# Editing a minibinder against a bacterial HTH domain protein

The target is a bacterial DNA binding HTH domain-containing protein.

Target sequence: MNASAYGPAKPAAAPLVEVITMDNDKISAGKNALERCVSDCEKTVIIHALRRTKGNPSDAAAILGTTKRVLAGKIHKYEIDCTQFETH

Starting binder: MSREEEQREIIKYMVRYFIPFARLAKRMGMSDEEKIELFISHMREFGYSDRLLEMLRRAVEEVLASS

All structures and changes in binding below are computed predictions, not measurements.

## 1. Ile10 to Tyr, Met28 to Val

Both edits are in the binder's first helix, where Ile10 sits against target Val45, His48, Ile63 and Leu64, and Met28 covers target Gly30 and Leu34. For this candidate, predicted binding deteriorates sharply, so the starting design remains the current lead.

No reliable complex emerges. Tyrosine may be too bulky or valine too short, but their effects cannot be separated.

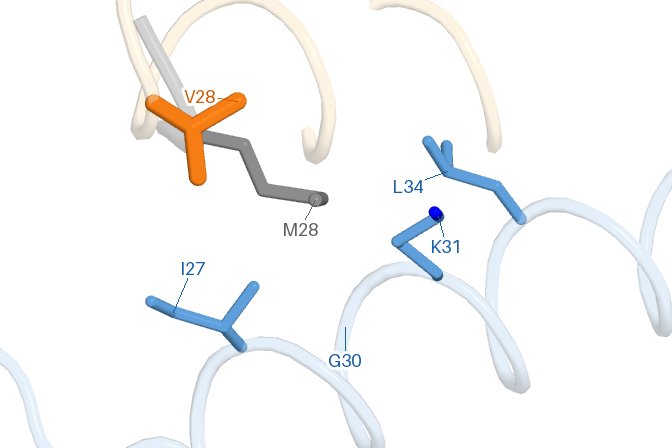
Met28 to Val overlaid on the earlier pose, with the old side chain gray, the new one orange, and target Ile27, Gly30, Lys31 and Leu34 blue. Dashes in these pictures mark polar contacts in a single prediction; the text goes by what most predictions agree on, which may be fewer bonds.

## 2. Glu9 to Asp, Phe21 to Ile

Binder Glu9 only grazes target His48, while binder Phe21 rests on target Leu34, Cys37 and Val38. With these edits, the binder is expected to bind far worse, and both are dropped.

Its placement is uncertain. Losing a broad ring from a hydrophobic patch is a plausible cause, though the aspartate may contribute.

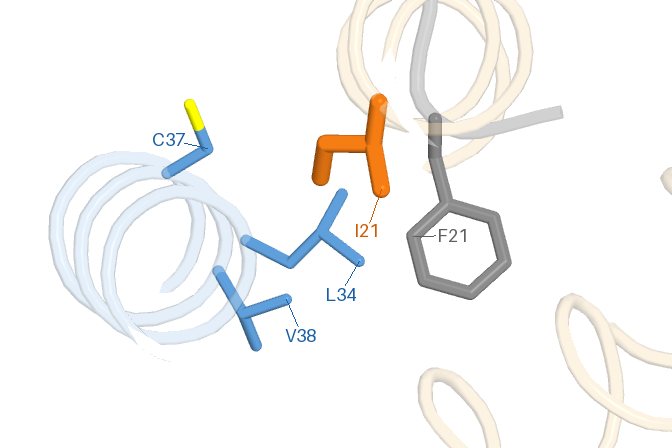
Phe21 to Ile beside target Leu34, Cys37 and Val38.

## 3. Ile10 to Met, Phe46 to Lys

Binder Ile10 occupies the patch around target Val45 and Leu64. Phe46, in the binder's second helix, meets target Val38, Glu42 and Lys74. Judged against the current lead, this candidate's predicted hold is looser, so it is set aside.

There is no dependable pose, and so no contacts to show which flexible replacement is responsible.

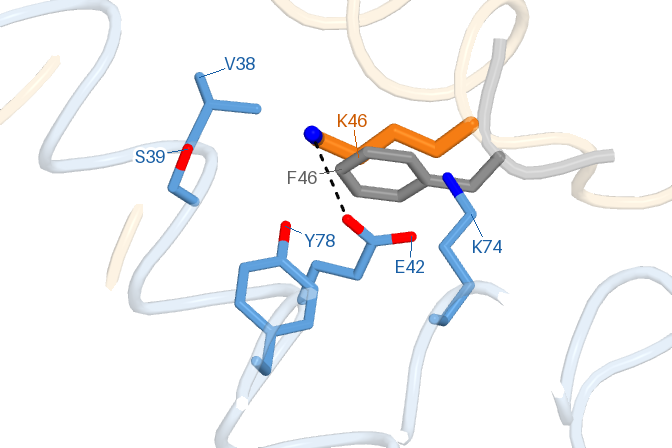
Phe46 to Lys near target Val38, Glu42 and Lys74.

## 4. Arg3 to Val

Near the binder's N-terminus, Arg3 leans on target Ala62. For the valine candidate, predicted binding improves, and it becomes the current lead.

Val3 lies against target Ile63. This edit stands alone, so the gain belongs to it. A nonpolar side chain probably suits this hydrophobic spot better than a long, charged one.

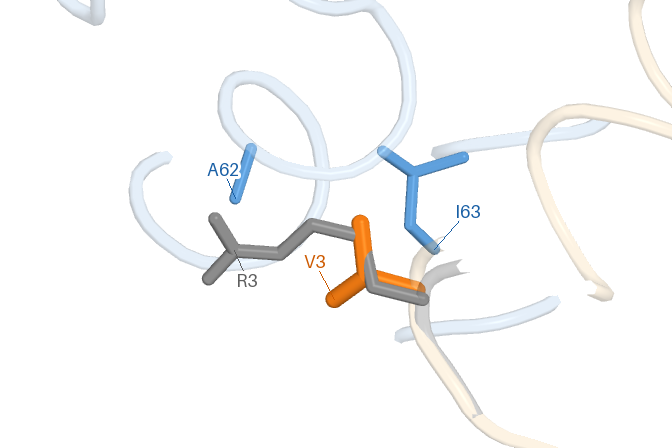
Arg3 to Val beside target Ala62 and Ile63.

## 5. Glu6 to Asp, Leu24 to Phe

Binder Glu6 forms a salt bridge with target Arg52 and lies against both it and Ile63. Binder Leu24 touches target Ala33 and Leu34. If both edits are made, the binder is predicted to bind worse, so neither is kept.

Asp6 retains the bridge but no longer packs along the arginine, while Phe24 also reaches target Gly30. Binder Gln7 and Met28 lose contact with target Ile63 and Lys31, respectively. These losses may outweigh what the ring adds.

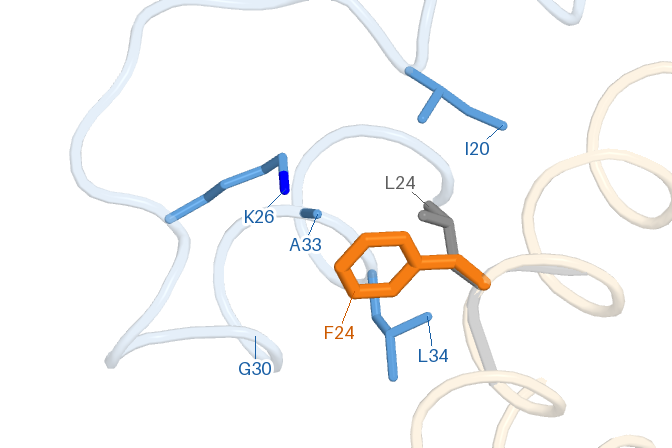
Leu24 to Phe near target Gly30, Ala33 and Leu34, with the old binder overlaid on the new pose.

## 6. Tyr17 to Phe, Phe46 to Tyr

Binder Tyr17 covers target Asp40, Cys41 and Thr44, hydrogen bonding to the threonine. Binder Phe46 currently touches target Val38 and Glu42. This candidate's modelled hold is about as firm as that of the current lead, which stays.

Phe17 loses the hydrogen bond but keeps the packing and adds target Cys37, while Tyr46 reaches target Lys74. The ring at position 17 may matter more than its hydroxyl.

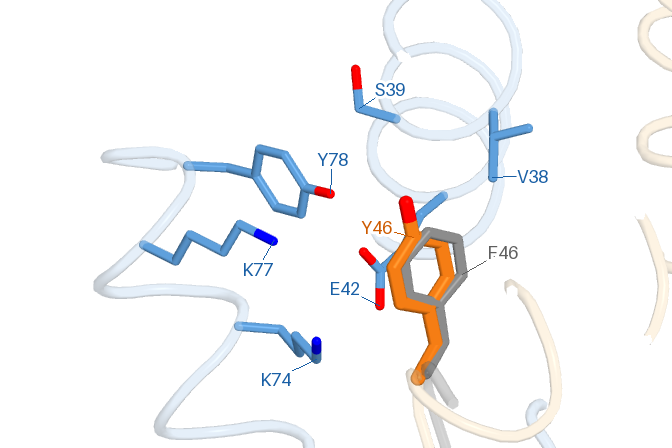
Phe46 to Tyr near target Val38, Glu42 and Lys74.

## 7. Leu24 to Glu, Phe46 to Arg

Charges replace binder Leu24, next to target Ala33 and Leu34, and binder Phe46, next to target Val38 and Glu42. For this pair, computed binding improves, and both edits join Val3 in the current lead.

Arg46 keeps the old packing, forms salt bridges with target Glu35 and Glu42, and hydrogen bonds through its backbone to target Lys74. Glu24 adds contact with target Gly30, and binder Tyr48 gains a hydrogen bond to target Glu42. Pairing with the acidic patch likely helps, despite the positive target Lys77 nearby, although Glu24 may share the credit.

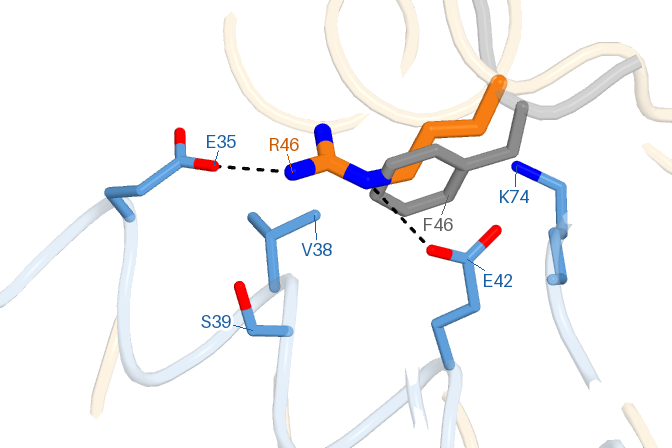
Phe46 to Arg among target Glu35, Val38, Glu42 and Lys74.

## 8. Glu6 to Ala, Leu52 to Lys

Binder Glu6 pairs with target Arg52, while Leu52, in the binder's third helix, just brushes target Leu64. With these edits, the binder is expected to bind far worse, and the candidate is discarded.

Ala6 touches only target Ile63, whose backbone accepts a hydrogen bond from Lys52. Binder Gln7 loses its own bond to that backbone, and binder Glu9 takes over the salt bridge. These substitutes may be poorer than the originals, or lysine may disturb the binder's helix packing.

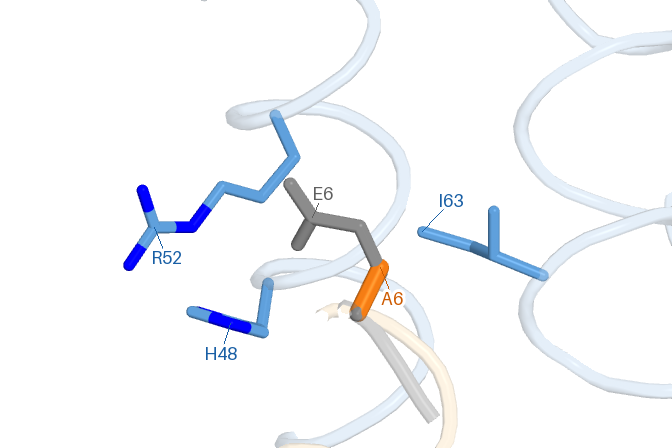
Glu6 to Ala near target His48, Arg52 and Ile63.

## 9. Tyr17 to Trp, Phe21 to Tyr

Both binder rings grow: Tyr17 over target Asp40, Cys41 and Thr44, and Phe21 over target Leu34, Cys37 and Val38. Against the current lead, the predicted hold is neither clearly firmer nor looser, so nothing carries forward.

Trp17 gives up target Thr44, while Tyr21 keeps the same partners. This stretch appears to tolerate other aromatics without rewarding extra size.

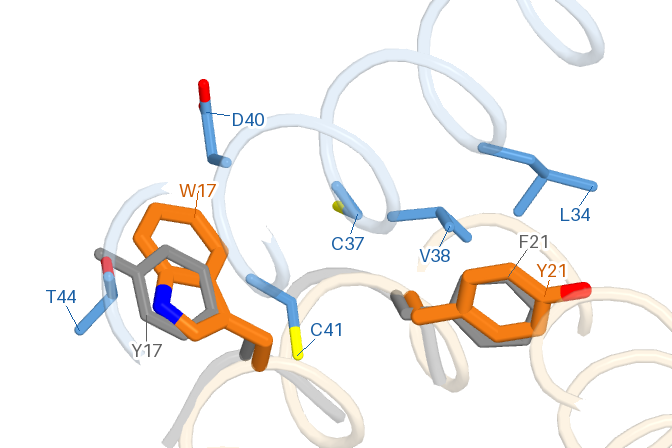
Tyr17 to Trp and Phe21 to Tyr along target Leu34, Cys37, Val38, Asp40, Cys41 and Thr44.

## 10. Tyr13 to Asp, Phe21 to Leu

Binder Tyr13 lies on target Thr44 and His48, and binder Phe21 spans target Leu34, Cys37 and Val38. For this candidate, binding is predicted to deteriorate, and the current lead stands.

Asp13 hydrogen bonds to target His48, but Leu21 reaches only target Leu34. Binder Pro20 and Glu24 also lose packing, so thinner coverage of the hydrophobic patch is a likely explanation.

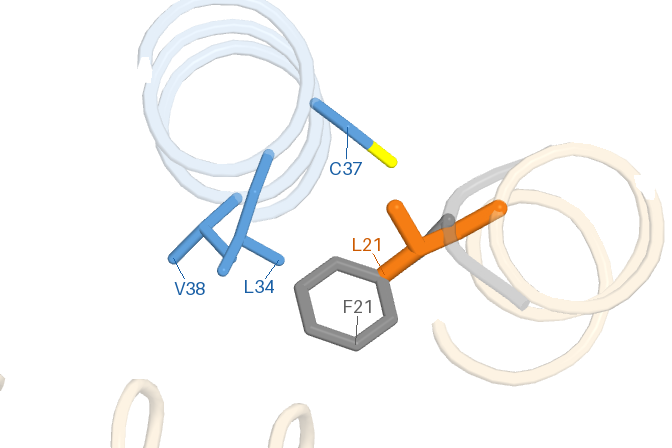
Phe21 to Leu beside target Leu34, Cys37 and Val38.

## 11. Tyr17 to Phe, Tyr48 to Phe

Binder Tyr17 hydrogen bonds to target Thr44, and Tyr48, in the binder's loop, does so to target Glu42. If both hydroxyls are removed, the binder is expected to bind about equally well. The current lead keeps its tyrosines.

Those bonds disappear, but both rings stay packed and Phe48 adds target Val45. Neither hydroxyl seems essential, perhaps because water can satisfy the same partners.

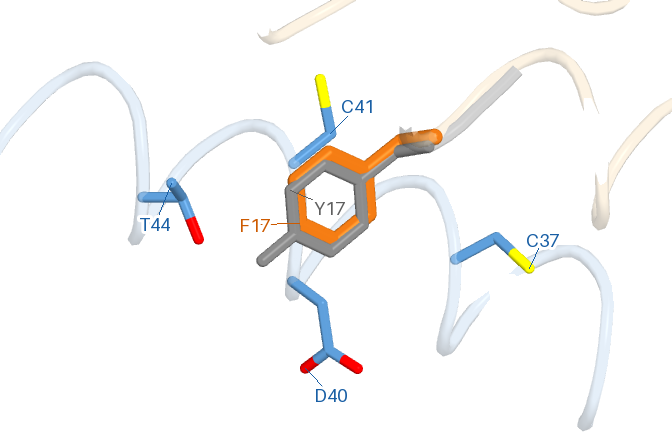
Tyr17 to Phe over target Cys37, Asp40, Cys41 and Thr44.

## 12. Gln7 to Arg, Tyr17 to Asn

Binder Gln7 hydrogen bonds to the backbone of target Ile63, while binder Tyr17 covers target Asp40, Cys41 and Thr44. Compared with the current lead, this candidate's computed hold is looser, and it is dropped.

Arg7 keeps its bond and also reaches the backbone of target Ala62, but Asn17 touches only target Cys41. Since phenylalanine and tryptophan appear tolerated there, the missing ring is the likelier cause.

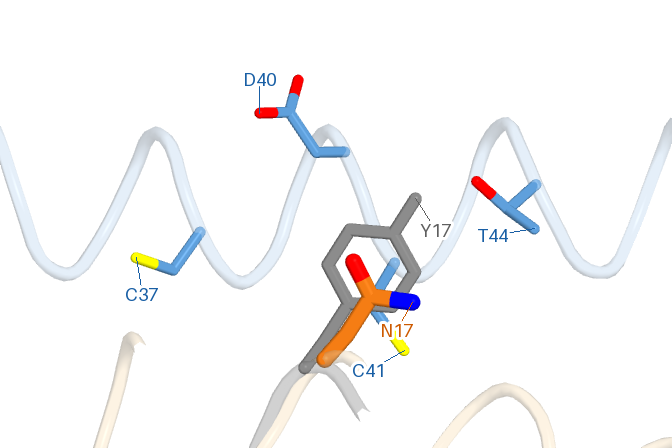
Tyr17 to Asn near target Cys37, Asp40, Cys41 and Thr44.

## 13. Val3 to Phe, Leu38 to Met

In the current lead, Val3 only skims target Ala62 and Ile63, and second-helix Leu38 hardly reaches target Leu34. For this candidate, predicted binding improves, and both edits are carried forward.

Phe3 settles onto target Ala62 and Ile63, while Met38 remains marginal. Binder His42 gains a hydrogen bond to target Glu35, and binder Ile10 trades target His48 and Ile63 for Leu64. Fuller nonpolar coverage by the ring plausibly helps, though neither edit is tested alone.

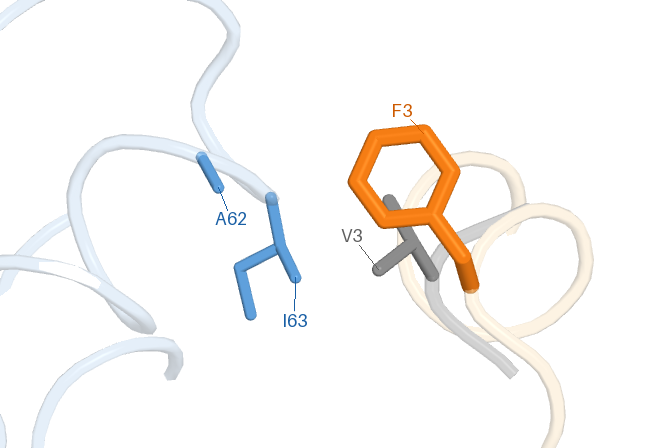
Val3 to Phe beside target Ala62 and Ile63.

## 14. Glu24 to Leu, Arg46 to Phe

These edits restore the starting residues. Binder Glu24 lies along target Gly30, Ala33 and Leu34, and binder Arg46 bridges target Glu35 and Glu42. With both reverted, the binder is predicted to bind far worse, so the charged pair stays.

Phe46 still packs but cannot form salt bridges, Leu24 misses target Gly30, and binder Tyr48 loses target Glu42. This supports the value of the polar network, although the two positions again change together.

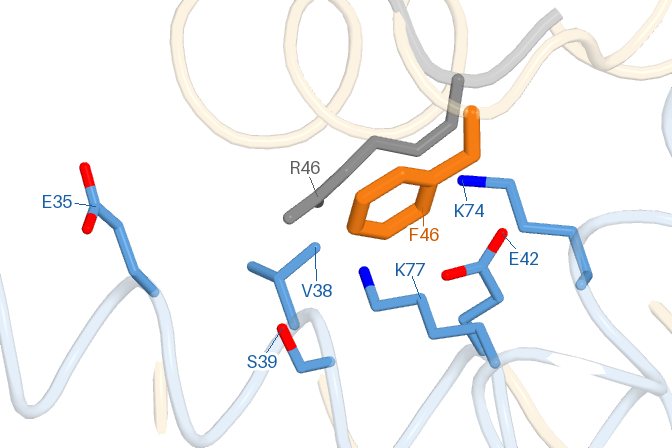
Arg46 to Phe among target Glu35, Val38, Glu42 and Lys74.

## 15. Ala25 to Val, Leu52 to Glu

Both binder residues are peripheral, with Ala25 grazing target Leu34 and Leu52 grazing target Ile63 and Leu64. Judged against the current lead, the predicted hold is much looser, and neither edit is kept.

No trustworthy pose is available to explain this. Valine may crowd the binder's fold, or a charge may be unwelcome at position 52, which would also fit the lysine in candidate 8.

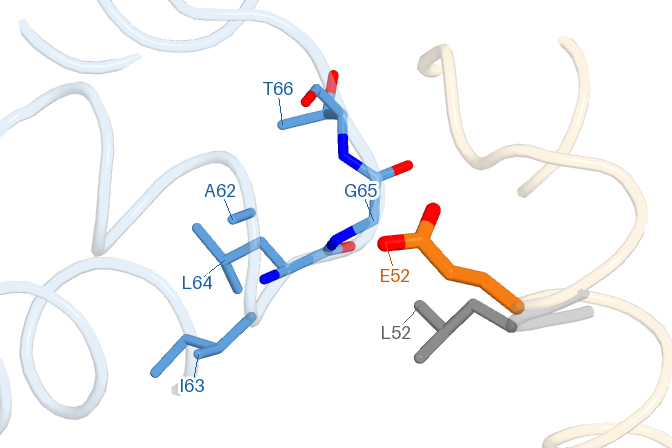
Leu52 to Glu overlaid on the earlier pose, near target Ile63, Leu64 and Gly65.

## 16. Tyr13 to Arg

Binder Tyr13 rests against target Thr44 and His48. For the arginine candidate, modelled binding persists essentially unchanged, and the current lead is retained.

Arg13 leaves the threonine but both packs against and hydrogen bonds to the histidine, probably a roughly even trade.

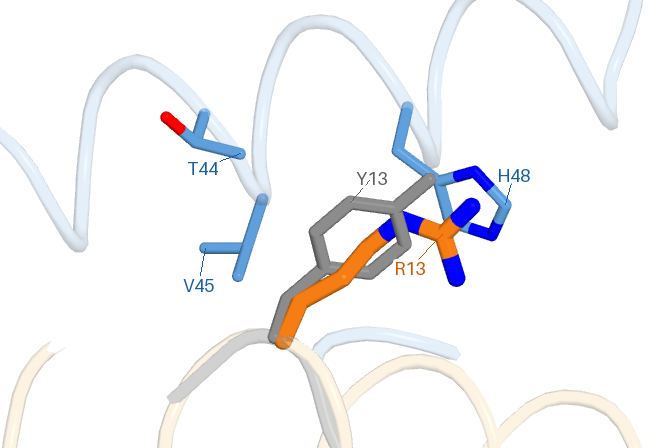
Tyr13 to Arg near target Thr44, Val45 and His48.

## 17. Arg46 to Ser, Gly47 to Leu

Binder Arg46 pairs with target Glu35 and Glu42, and Gly47, in the following loop, hydrogen bonds through its backbone to target Thr66. If these edits are made, the binder is expected to bind far worse, so both are rejected.

Ser46 bonds to target Lys74, but the salt bridges are gone. Leu47 touches target Glu42, Ile46, Thr66 and Lys74 yet loses the backbone bond. The added packing apparently cannot replace those polar contacts, and leucine may also strain a turn suited to glycine.

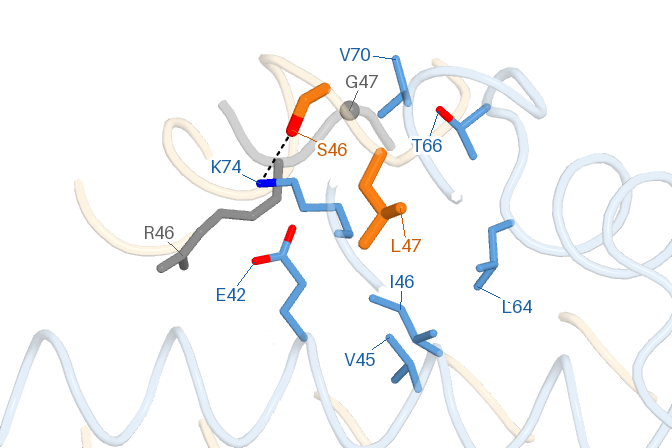
Arg46 to Ser and Gly47 to Leu near target Glu42, Ile46, Thr66 and Lys74, with the old binder overlaid on the new pose.

## What this target wants from a binder

The best design is candidate 13, predicted to bind far better than the start. Its net edits are Arg3 to Phe, Leu24 to Glu, Leu38 to Met and Phe46 to Arg.

Final binder: MSFEEEQREIIKYMVRYFIPFAREAKRMGMSDEEKIEMFISHMRERGYSDRLLEMLRRAVEEVLASS

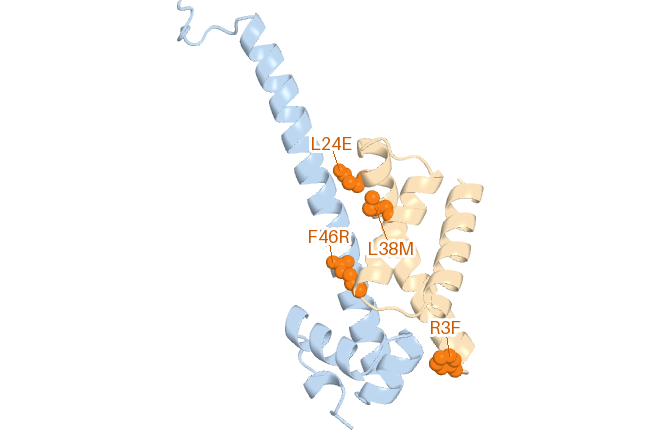
The final complex, with the target pale blue, the binder pale orange and the side chains that differ from the start as orange spheres.

The predictions favor a largely hydrophobic face on the binder's first helix. Phe3 covers target Ala62 and Ile63, while binder Ile10 and Met14 meet the surface around target Val45. Aromatic rings at binder positions 17 and 21 cover the target helix from Leu34 to Thr44, with some freedom in the choice of ring. Position 13 accepts tyrosine or arginine.

Around that face, they favor long, complementary charges: binder Glu6 for target Arg52, and binder Arg46 for target Glu35 and Glu42, with the arginine's benefit seen only alongside binder Glu24. In the binder's loop, Gly47 and Ser49 supply backbone hydrogen bonds to target Thr66 and Gly65.

They argue against smaller, nonaromatic residues at binder positions 17 and 21, shortening Glu6, replacing Ile10, Arg46 or Gly47, and putting a charge at position 52. Each of these warnings comes from paired edits, so the blame on any single position remains an inference.